# Side-chain choices at an antibody interface with THEM4

The target is acyl-coenzyme A thioesterase THEM4 from an Armatimonadota bacterium, possibly just one domain: MRAEFTPSQLHVGYDGVVHGGIIAALIDDALANIWFVRGQEALTAKIEVRFREEVRPGERLLISAHPTGAKAGLMTGRAEVARADGSIVAEGSGFLTVKGLS

The starting binder is an antibody Fv: VH: EVQLVESGGGLVQPDGSLRLSCAVSGYSSDYYEVWNWIRQTPGKGLEWVASVFRSGSTVYNPSVKGRITISRDGSKNTFYLQMNSLRAEDTAVYYCAKLDIPDMTIVLDVWGQGTLVTVSS VL: DIQLTQSPSSLSASVGDRVTITCRASKSDRFFGYEGLNWYQQKPGRAPKLLIYAASRLQSGVPSRFSGSGSGTDFTLTISSLQPEDFATYYCQQADDNSITFGQGTKVEIK

Predicted structure:
Amino acid sequence: MRAEFTPSQLHVGYDGVVHGGIIAALIDDALANIWFVRGQEALTAKIEVRFREEVRPGERLLISAHPTGAKAGLMTGRAEVARADGSIVAEGSGFLTVKGLS
Amino acid sequence: EVQLVESGGGLVQPDGSLRLSCAVSGYSSDYYEVWNWIRQTPGKGLEWVASVFRSGSTVYNPSVKGRITISRDGSKNTFYLQMNSLRAEDTAVYYCAKLDIPDMTIVLDVWGQGTLVTVSS
Amino acid sequence: DIQLTQSPSSLSASVGDRVTITCRASKSDRFFGYEGLNWYQQKPGRAPKLLIYAASRLQSGVPSRFSGSGSGTDFTLTISSLQPEDFATYYCQQADDNSITFGQGTKVEIK
């Protein structure tokens, strides 16, 4: 799974820096889309996000995610948010459940 | 804080059936609400039996598949273990337990007191 | 698929002794930099109680004399100074794709 996103002034938090919640949302969305492109819906049970660098509006971000397996029936994945030069601005991992299994 | 209480254990004949219940009280649901049955014998130690998710999805130990069903009452904080075609090797103390994910690791952080199931000869 | 082998199966020790217990996993259970090996304490007639998660992290309320270490497939639980309430059976645990697996247990008895 790969995607692009360029934050605008609407995504800014403190001192002209893109809000960490926006970056976390990119990671959460990327993890869920691992299964969406396979025709499955997955709900995040837990994610952990590690913020490595600040992001400014106008920076083109590259988001990637891949499955890493399962643990005790929860699906697992990893995701990264990088700049065009390859520098990693954030990374995350998650446990997800399949949607609709009531 | 979450509390789990098992019930329904007892003496049962071979090839018989028994239904165990786990009553959940205290803290209510979140995204990774996963409930488990674990059984314990002197010979096999601790053995995971089955899990049920908040969604109703289930996962089973292959050793019990086809004979044992885990389920959840969606209107109550209760989940069940239905055991059919019981054998001597199913004699054990049965615990229910809650799954948690501290630091991205899978643990069983809350356990009930256990209920004894004895399959007599 | 995972097998966890604990050593020793049992040991006798005196109050104040340093005790070490090992757990060898048939494969690594590392995720996002965390080791997925956990330790439980069980006293007779009681349910297991979580002591250590992620190989080395103490569960809330667990005394600091308990510590965990190791990585990959080899892990150790240490009790730095054994207390009377520490005589119990200890289990390691990991998760696989669709399973939860425990070691066979190590019984710590009073000498």

The site is a surface of strands, including target residues K46, E48, R50, K71, S93 and F95, beside a loop carrying A72 and G73. Binder residues are marked HC (heavy chain) or LC (light chain), and unmarked residues are the target's. Numbering is sequential along each chain.

Every structure and outcome here comes from computer prediction, with no assay behind it. Each candidate is built on and compared with the template, the best design so far.

## The light-chain loops and their neighbours

Candidate 1 is HC I101V + LC F31M + LC D96E. In the template, HC I101 packs against K46 and F95 and makes a backbone hydrogen bond to K46. LC F31 lies against K71, T76, S93 and F95, while LC D96 bonds to A72, backbone to backbone. The combination is predicted to be very harmful. No reliable pose emerges, and no single edit can be blamed.

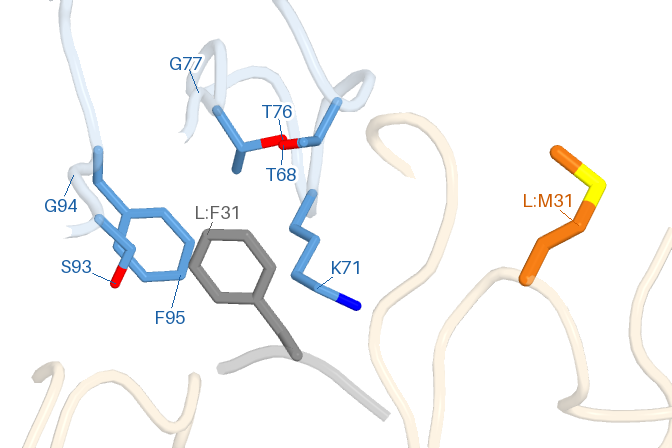
LC F31M overlaid on the template pose near K71, T76, S93 and F95, with the old side chain gray, the new one orange and target residues blue. These views use one predicted model apiece and draw its polar contacts as dashes; the discussion ignores those that don't recur across predictions.

Candidate 2, LC D96W, changes only the residue whose backbone pairs with A72. By the model, it is far less likely to bind. Its placement is uncertain, but a bulky indole may crowd the close approach of the two backbones.

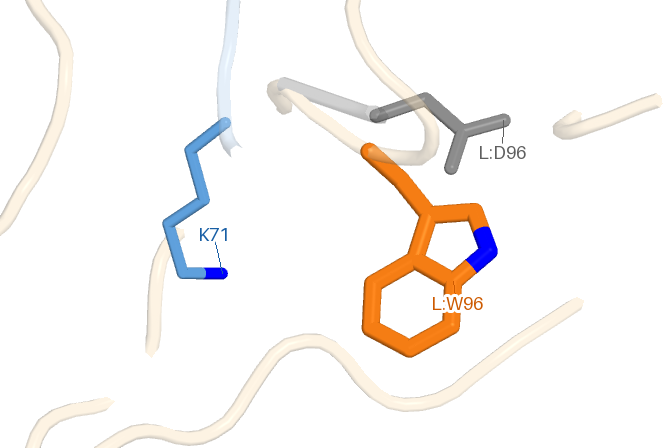
LC D96W overlaid on the template pose, beside K71.

Candidate 3 is LC F32Y. This CDR-L1 phenylalanine rests on E48, R50, R78, E91, G92 and S93, with a backbone hydrogen bond to R50. The edit is predicted to be harmless, with no clear gain, and the template stays. Tyrosine keeps most contacts, trading packing on R78 and E91 for a hydrogen bond to the E91 backbone. The shared ring probably does the main work.

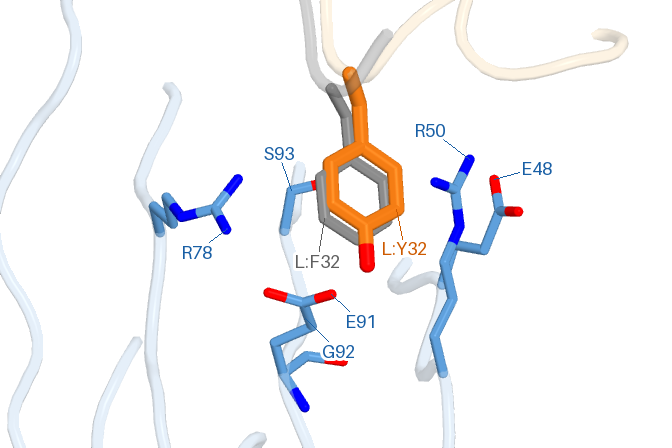
LC F32Y among E48, R50, R78, E91, G92 and S93.

Candidate 4 combines HC Y32R + HC F53Y + LC F31L. HC Y32 touches A45, HC F53 covers G73, L74 and T97, and LC F31 meets K71, T76, S93 and F95. Binding becomes much less likely, by the model. With no trustworthy pose, the cause remains open.

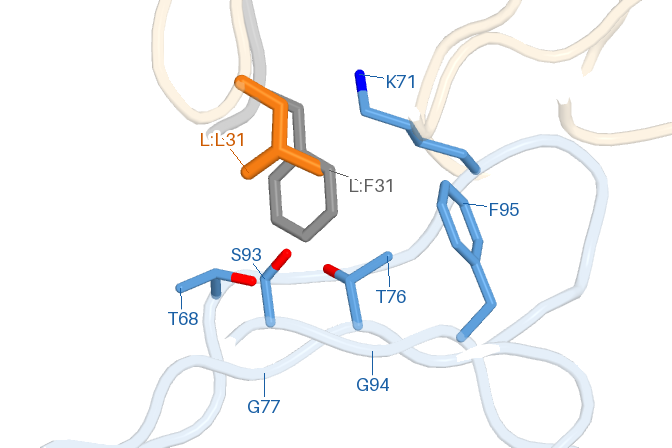
LC F31L overlaid on the template pose near K71, T76, S93 and F95.

Candidate 5, LC D96Y, returns to the backbone partner of A72. It is predicted to be strongly harmful and yields no dependable pose. Tyrosine and tryptophan each fail alone here, suggesting that this part of CDR-L3 accommodates large rings poorly.

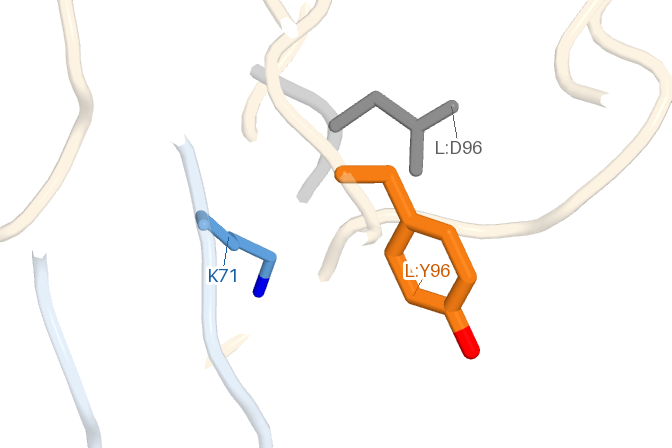
LC D96Y overlaid on the template pose, beside K71.

Candidate 6 is LC F32L + LC D96E + LC S99D. It alters the ring beside R50, the partner of A72, and a serine that only grazes A72. The model finds it less likely to bind and cannot place it with confidence. Leucine may cover the strands less well than a flat ring, though the other edits could be responsible.

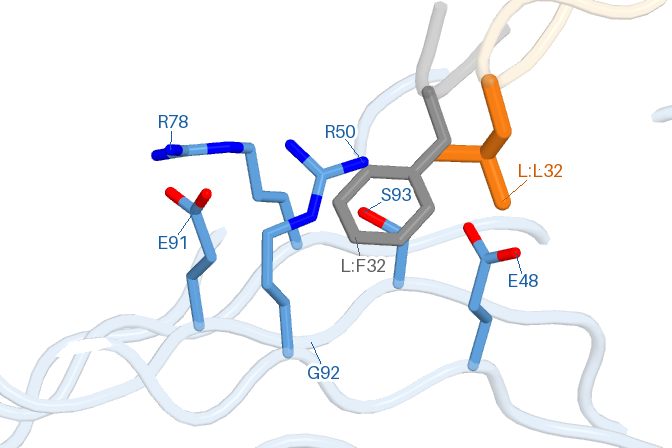
LC F32L with E48, R50, R78, E91, G92 and S93.

## CDR-H3 and the rim of the site

Candidate 7, HC I106Y, replaces an isoleucine nestled against K71 and F95. The predicted effect is very harmful. No convincing pose results, but a long, rigid tyrosine plausibly overfills a space suited to a compact hydrocarbon.

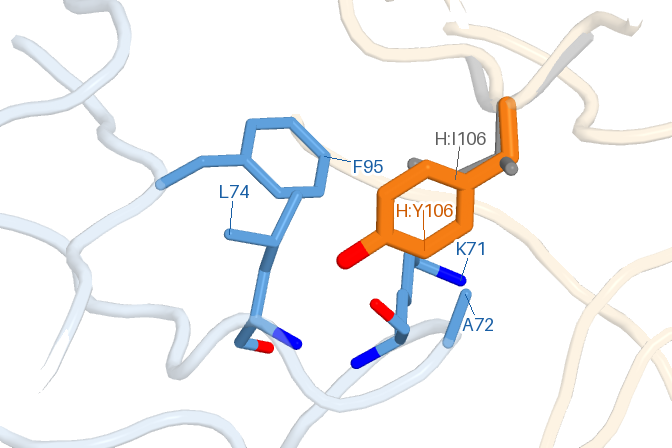
HC I106Y overlaid on the template pose near K71, A72, L74 and F95.

Candidate 8, HC P102L, changes a proline that hardly reaches K46. The edit is predicted to be helpful, and this becomes the template. Leucine makes no more contact than proline, but HC I101 now packs against L74, and HC Y31 against L43 and T44. The benefit seems indirect: removing proline's backbone constraint may let CDR-H3 settle differently.

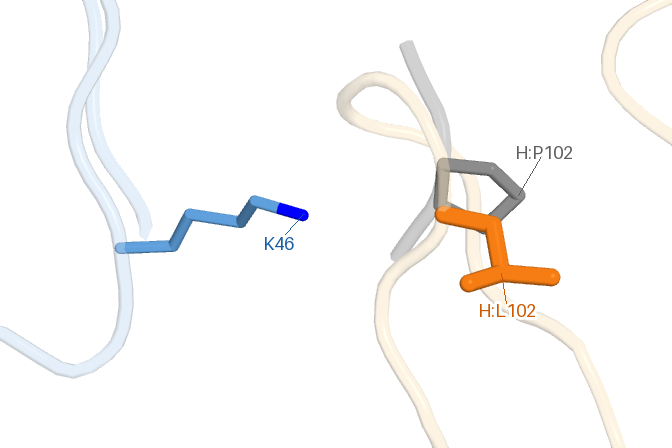
HC P102L beside K46.

Candidate 9 is HC S55N + LC F31E + LC D96G. HC S55 only brushes V98 and G100, LC F31 packs on K71, T76, S93 and F95, and LC D96 pairs with A72. By the model, this candidate is more likely to bind, so all three edits carry forward.

HC N55 packs against K99 and makes a backbone hydrogen bond to it. LC E31 keeps only the K71 contact, where a negative charge may suit the lysine. LC G96 preserves the A72 bond, consistent with a position that needs its backbone and little bulk. Elsewhere, HC M104 gains I47 and HC Y31 loses packing on T44, while LC F32 shifts toward T76 and G77, away from E48 and R50. The credit cannot be divided among the edits.

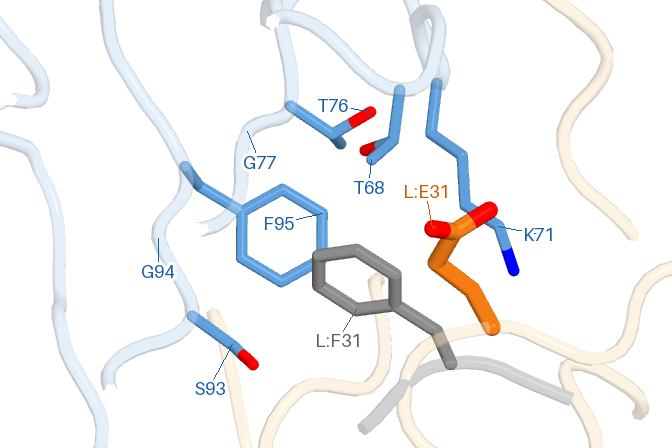
LC F31E near T68, K71, T76, S93 and F95.

Candidate 10 brings HC Y31S + HC L102R + LC S99Q. HC Y31 touches L43 and hydrogen-bonds to the T44 backbone, whereas HC L102 and LC S99 merely skim K46 and A72, respectively. Together the edits are predicted to be helpful, giving a new template.

HC S31 scarcely meets T44 and A45, HC R102 has no stable target contact, and LC Q99 remains marginal. LC Y34 gains packing on E48, while HC M104 loses I47. These contacts do not explain the improvement.

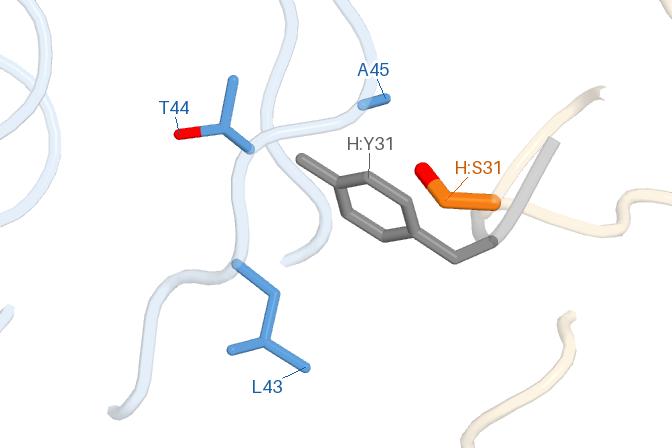
HC Y31S near L43, T44 and A45.

## The strand surface around E48

Candidate 11 is HC N55E + HC I101N + LC F32R. HC N55 holds K99, and HC I101 packs against K46, L74 and F95. In the current template, LC F32 again spans E48 and R50, along with R78 and E91 to S93. Binding is far less likely, by the model, and the pose is unresolved. Asparagine may suit L74 and F95 poorly, and arginine may be repelled by R50 and R78, but neither edit is tested alone.

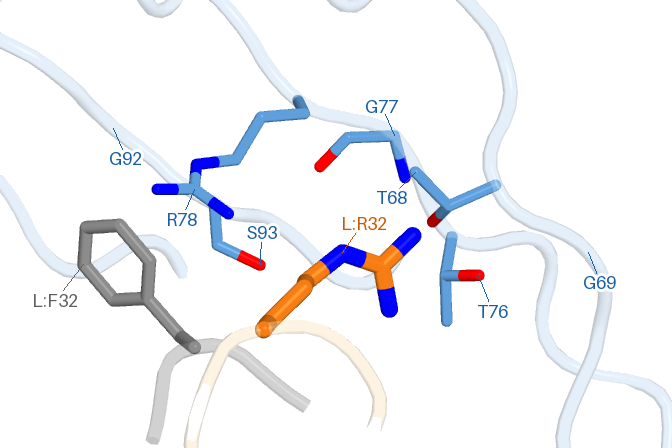
LC F32R overlaid on the template pose near T76, R78, G92 and S93.

Candidate 12 makes HC S31N + HC Y32F + LC F32P. HC S31 lightly touches T44 and A45, HC Y32 rests on A45, and LC F32 covers the patch around R50. The set is predicted to be severely harmful. HC F32 keeps A45 and adds L74, but HC N31 and LC P32 make no lasting contact, and HC I106 loses K71. Proline lacks both an aromatic face and a backbone NH, making it the likeliest cause, though an unproven one.

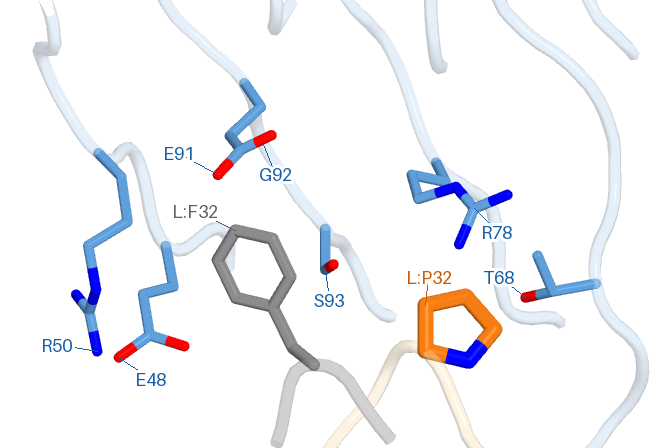
LC F32P with E48, R50, R78, E91, G92 and S93.

Candidate 13 is HC M104F + LC Y34F + LC I100L. HC M104 lies across E48, S93, G94 and F95. LC Y34 packs against and hydrogen-bonds to E48, and LC I100 touches A72. The model rates this much less likely to bind. HC F104 exchanges G94 for I47, LC L100 retains A72, and LC F34 almost loses E48. The missing hydroxyl may matter, as may replacing flexible methionine with a rigid ring.

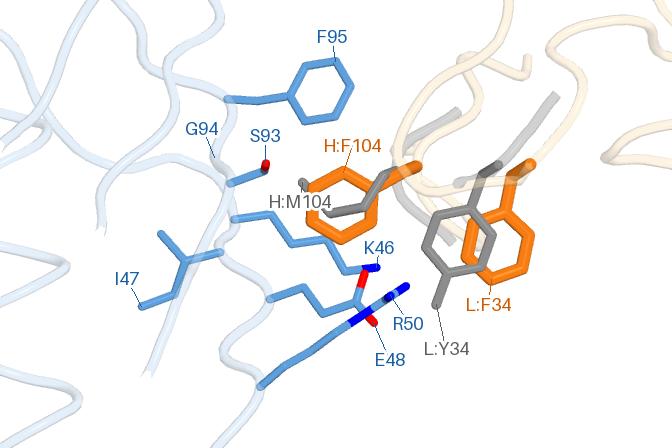
HC M104F + LC Y34F near K46, I47, E48, R50, S93, G94 and F95.

Candidate 14, HC M104K, changes only the methionine spanning E48 and S93 to F95. It is predicted to be highly harmful. Lysine forms a salt bridge with E48 and a hydrogen bond to S93, and HC I106 gains A72. However, packing on G94 and F95 disappears, LC Y34 loses E48, and LC E31 loses a hydrogen bond to T68. The new charge pair apparently cannot repay the lost packing and disturbed neighbours.

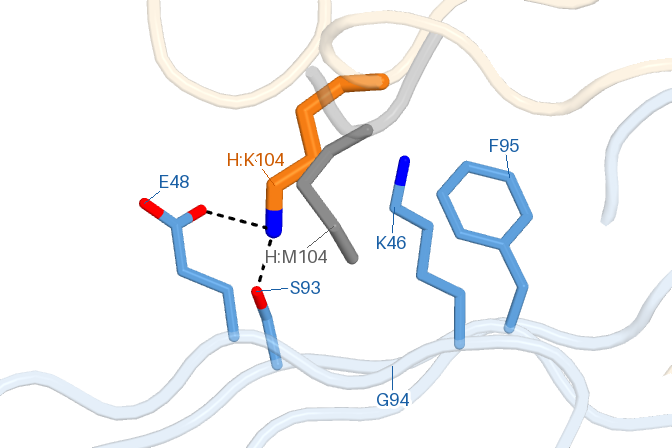
HC M104K near K46, E48, S93, G94 and F95.

Candidate 15 is LC F32W + LC D97E + LC I100R. LC F32 occupies the R50 patch, LC D97 pairs its backbone with A72 and G73, and LC I100 packs on A72. By the model, the result is far less likely to bind. No credible pose is found; all three side chains grow, so crowding is one possibility.

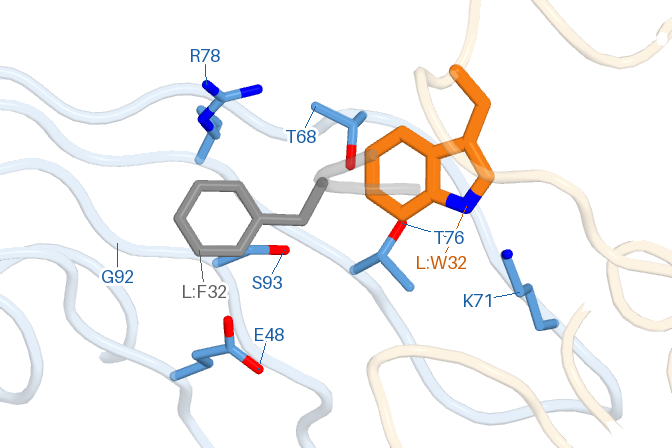
LC F32W overlaid on the template pose near E48, T76, R78, G92 and S93.

## The whole interface

The best design is candidate 10, which differs from the start by HC Y31S + HC S55N + HC P102R + LC F31E + LC D96G + LC S99Q. By the model, it is far more likely to bind than the starting antibody, with moderate confidence in the interface.

Its sequence: VH: EVQLVESGGGLVQPDGSLRLSCAVSGYSSDSYEVWNWIRQTPGKGLEWVASVFRNGSTVYNPSVKGRITISRDGSKNTFYLQMNSLRAEDTAVYYCAKLDIRDMTIVLDVWGQGTLVTVSS VL: DIQLTQSPSSLSASVGDRVTITCRASKSDREFGYEGLNWYQQKPGRAPKLLIYAASRLQSGVPSRFSGSGSGTDFTLTISSLQPEDFATYYCQQAGDNQITFGQGTKVEIK

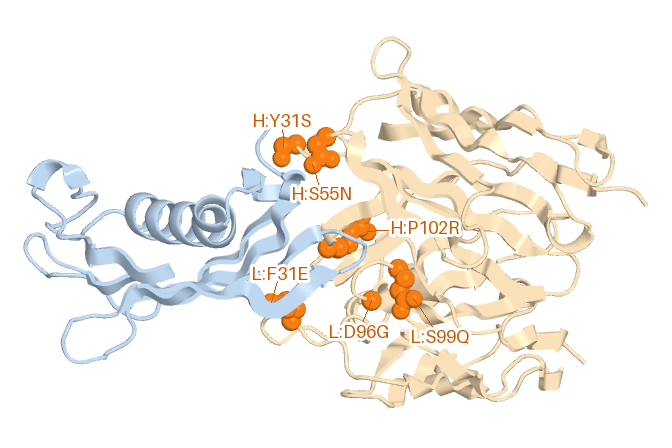
The final complex, with the target pale blue, the binder pale orange and side chains that differ from the start as orange spheres.

The predictions favor nonpolar side chains of moderate size around F95: HC I101, HC M104 and HC I106. Beside R50 they favor phenylalanine or tyrosine at LC 32, with LC Y34 hydrogen-bonding to E48. The A72–G73 loop is held mainly by backbone bonds from LC G96 and LC D97.

Polar contacts complete the modelled interface. LC D29 forms a salt bridge with K71, LC E31 hydrogen-bonds to T68 and S93, and HC N55 meets K99, although none is tested alone. At HC 102, leucine is favored over proline, and arginine is accommodated.

The clearest things to avoid are large rings at LC 96, tyrosine at HC 106 and lysine at HC 104, even though that lysine gains a salt bridge.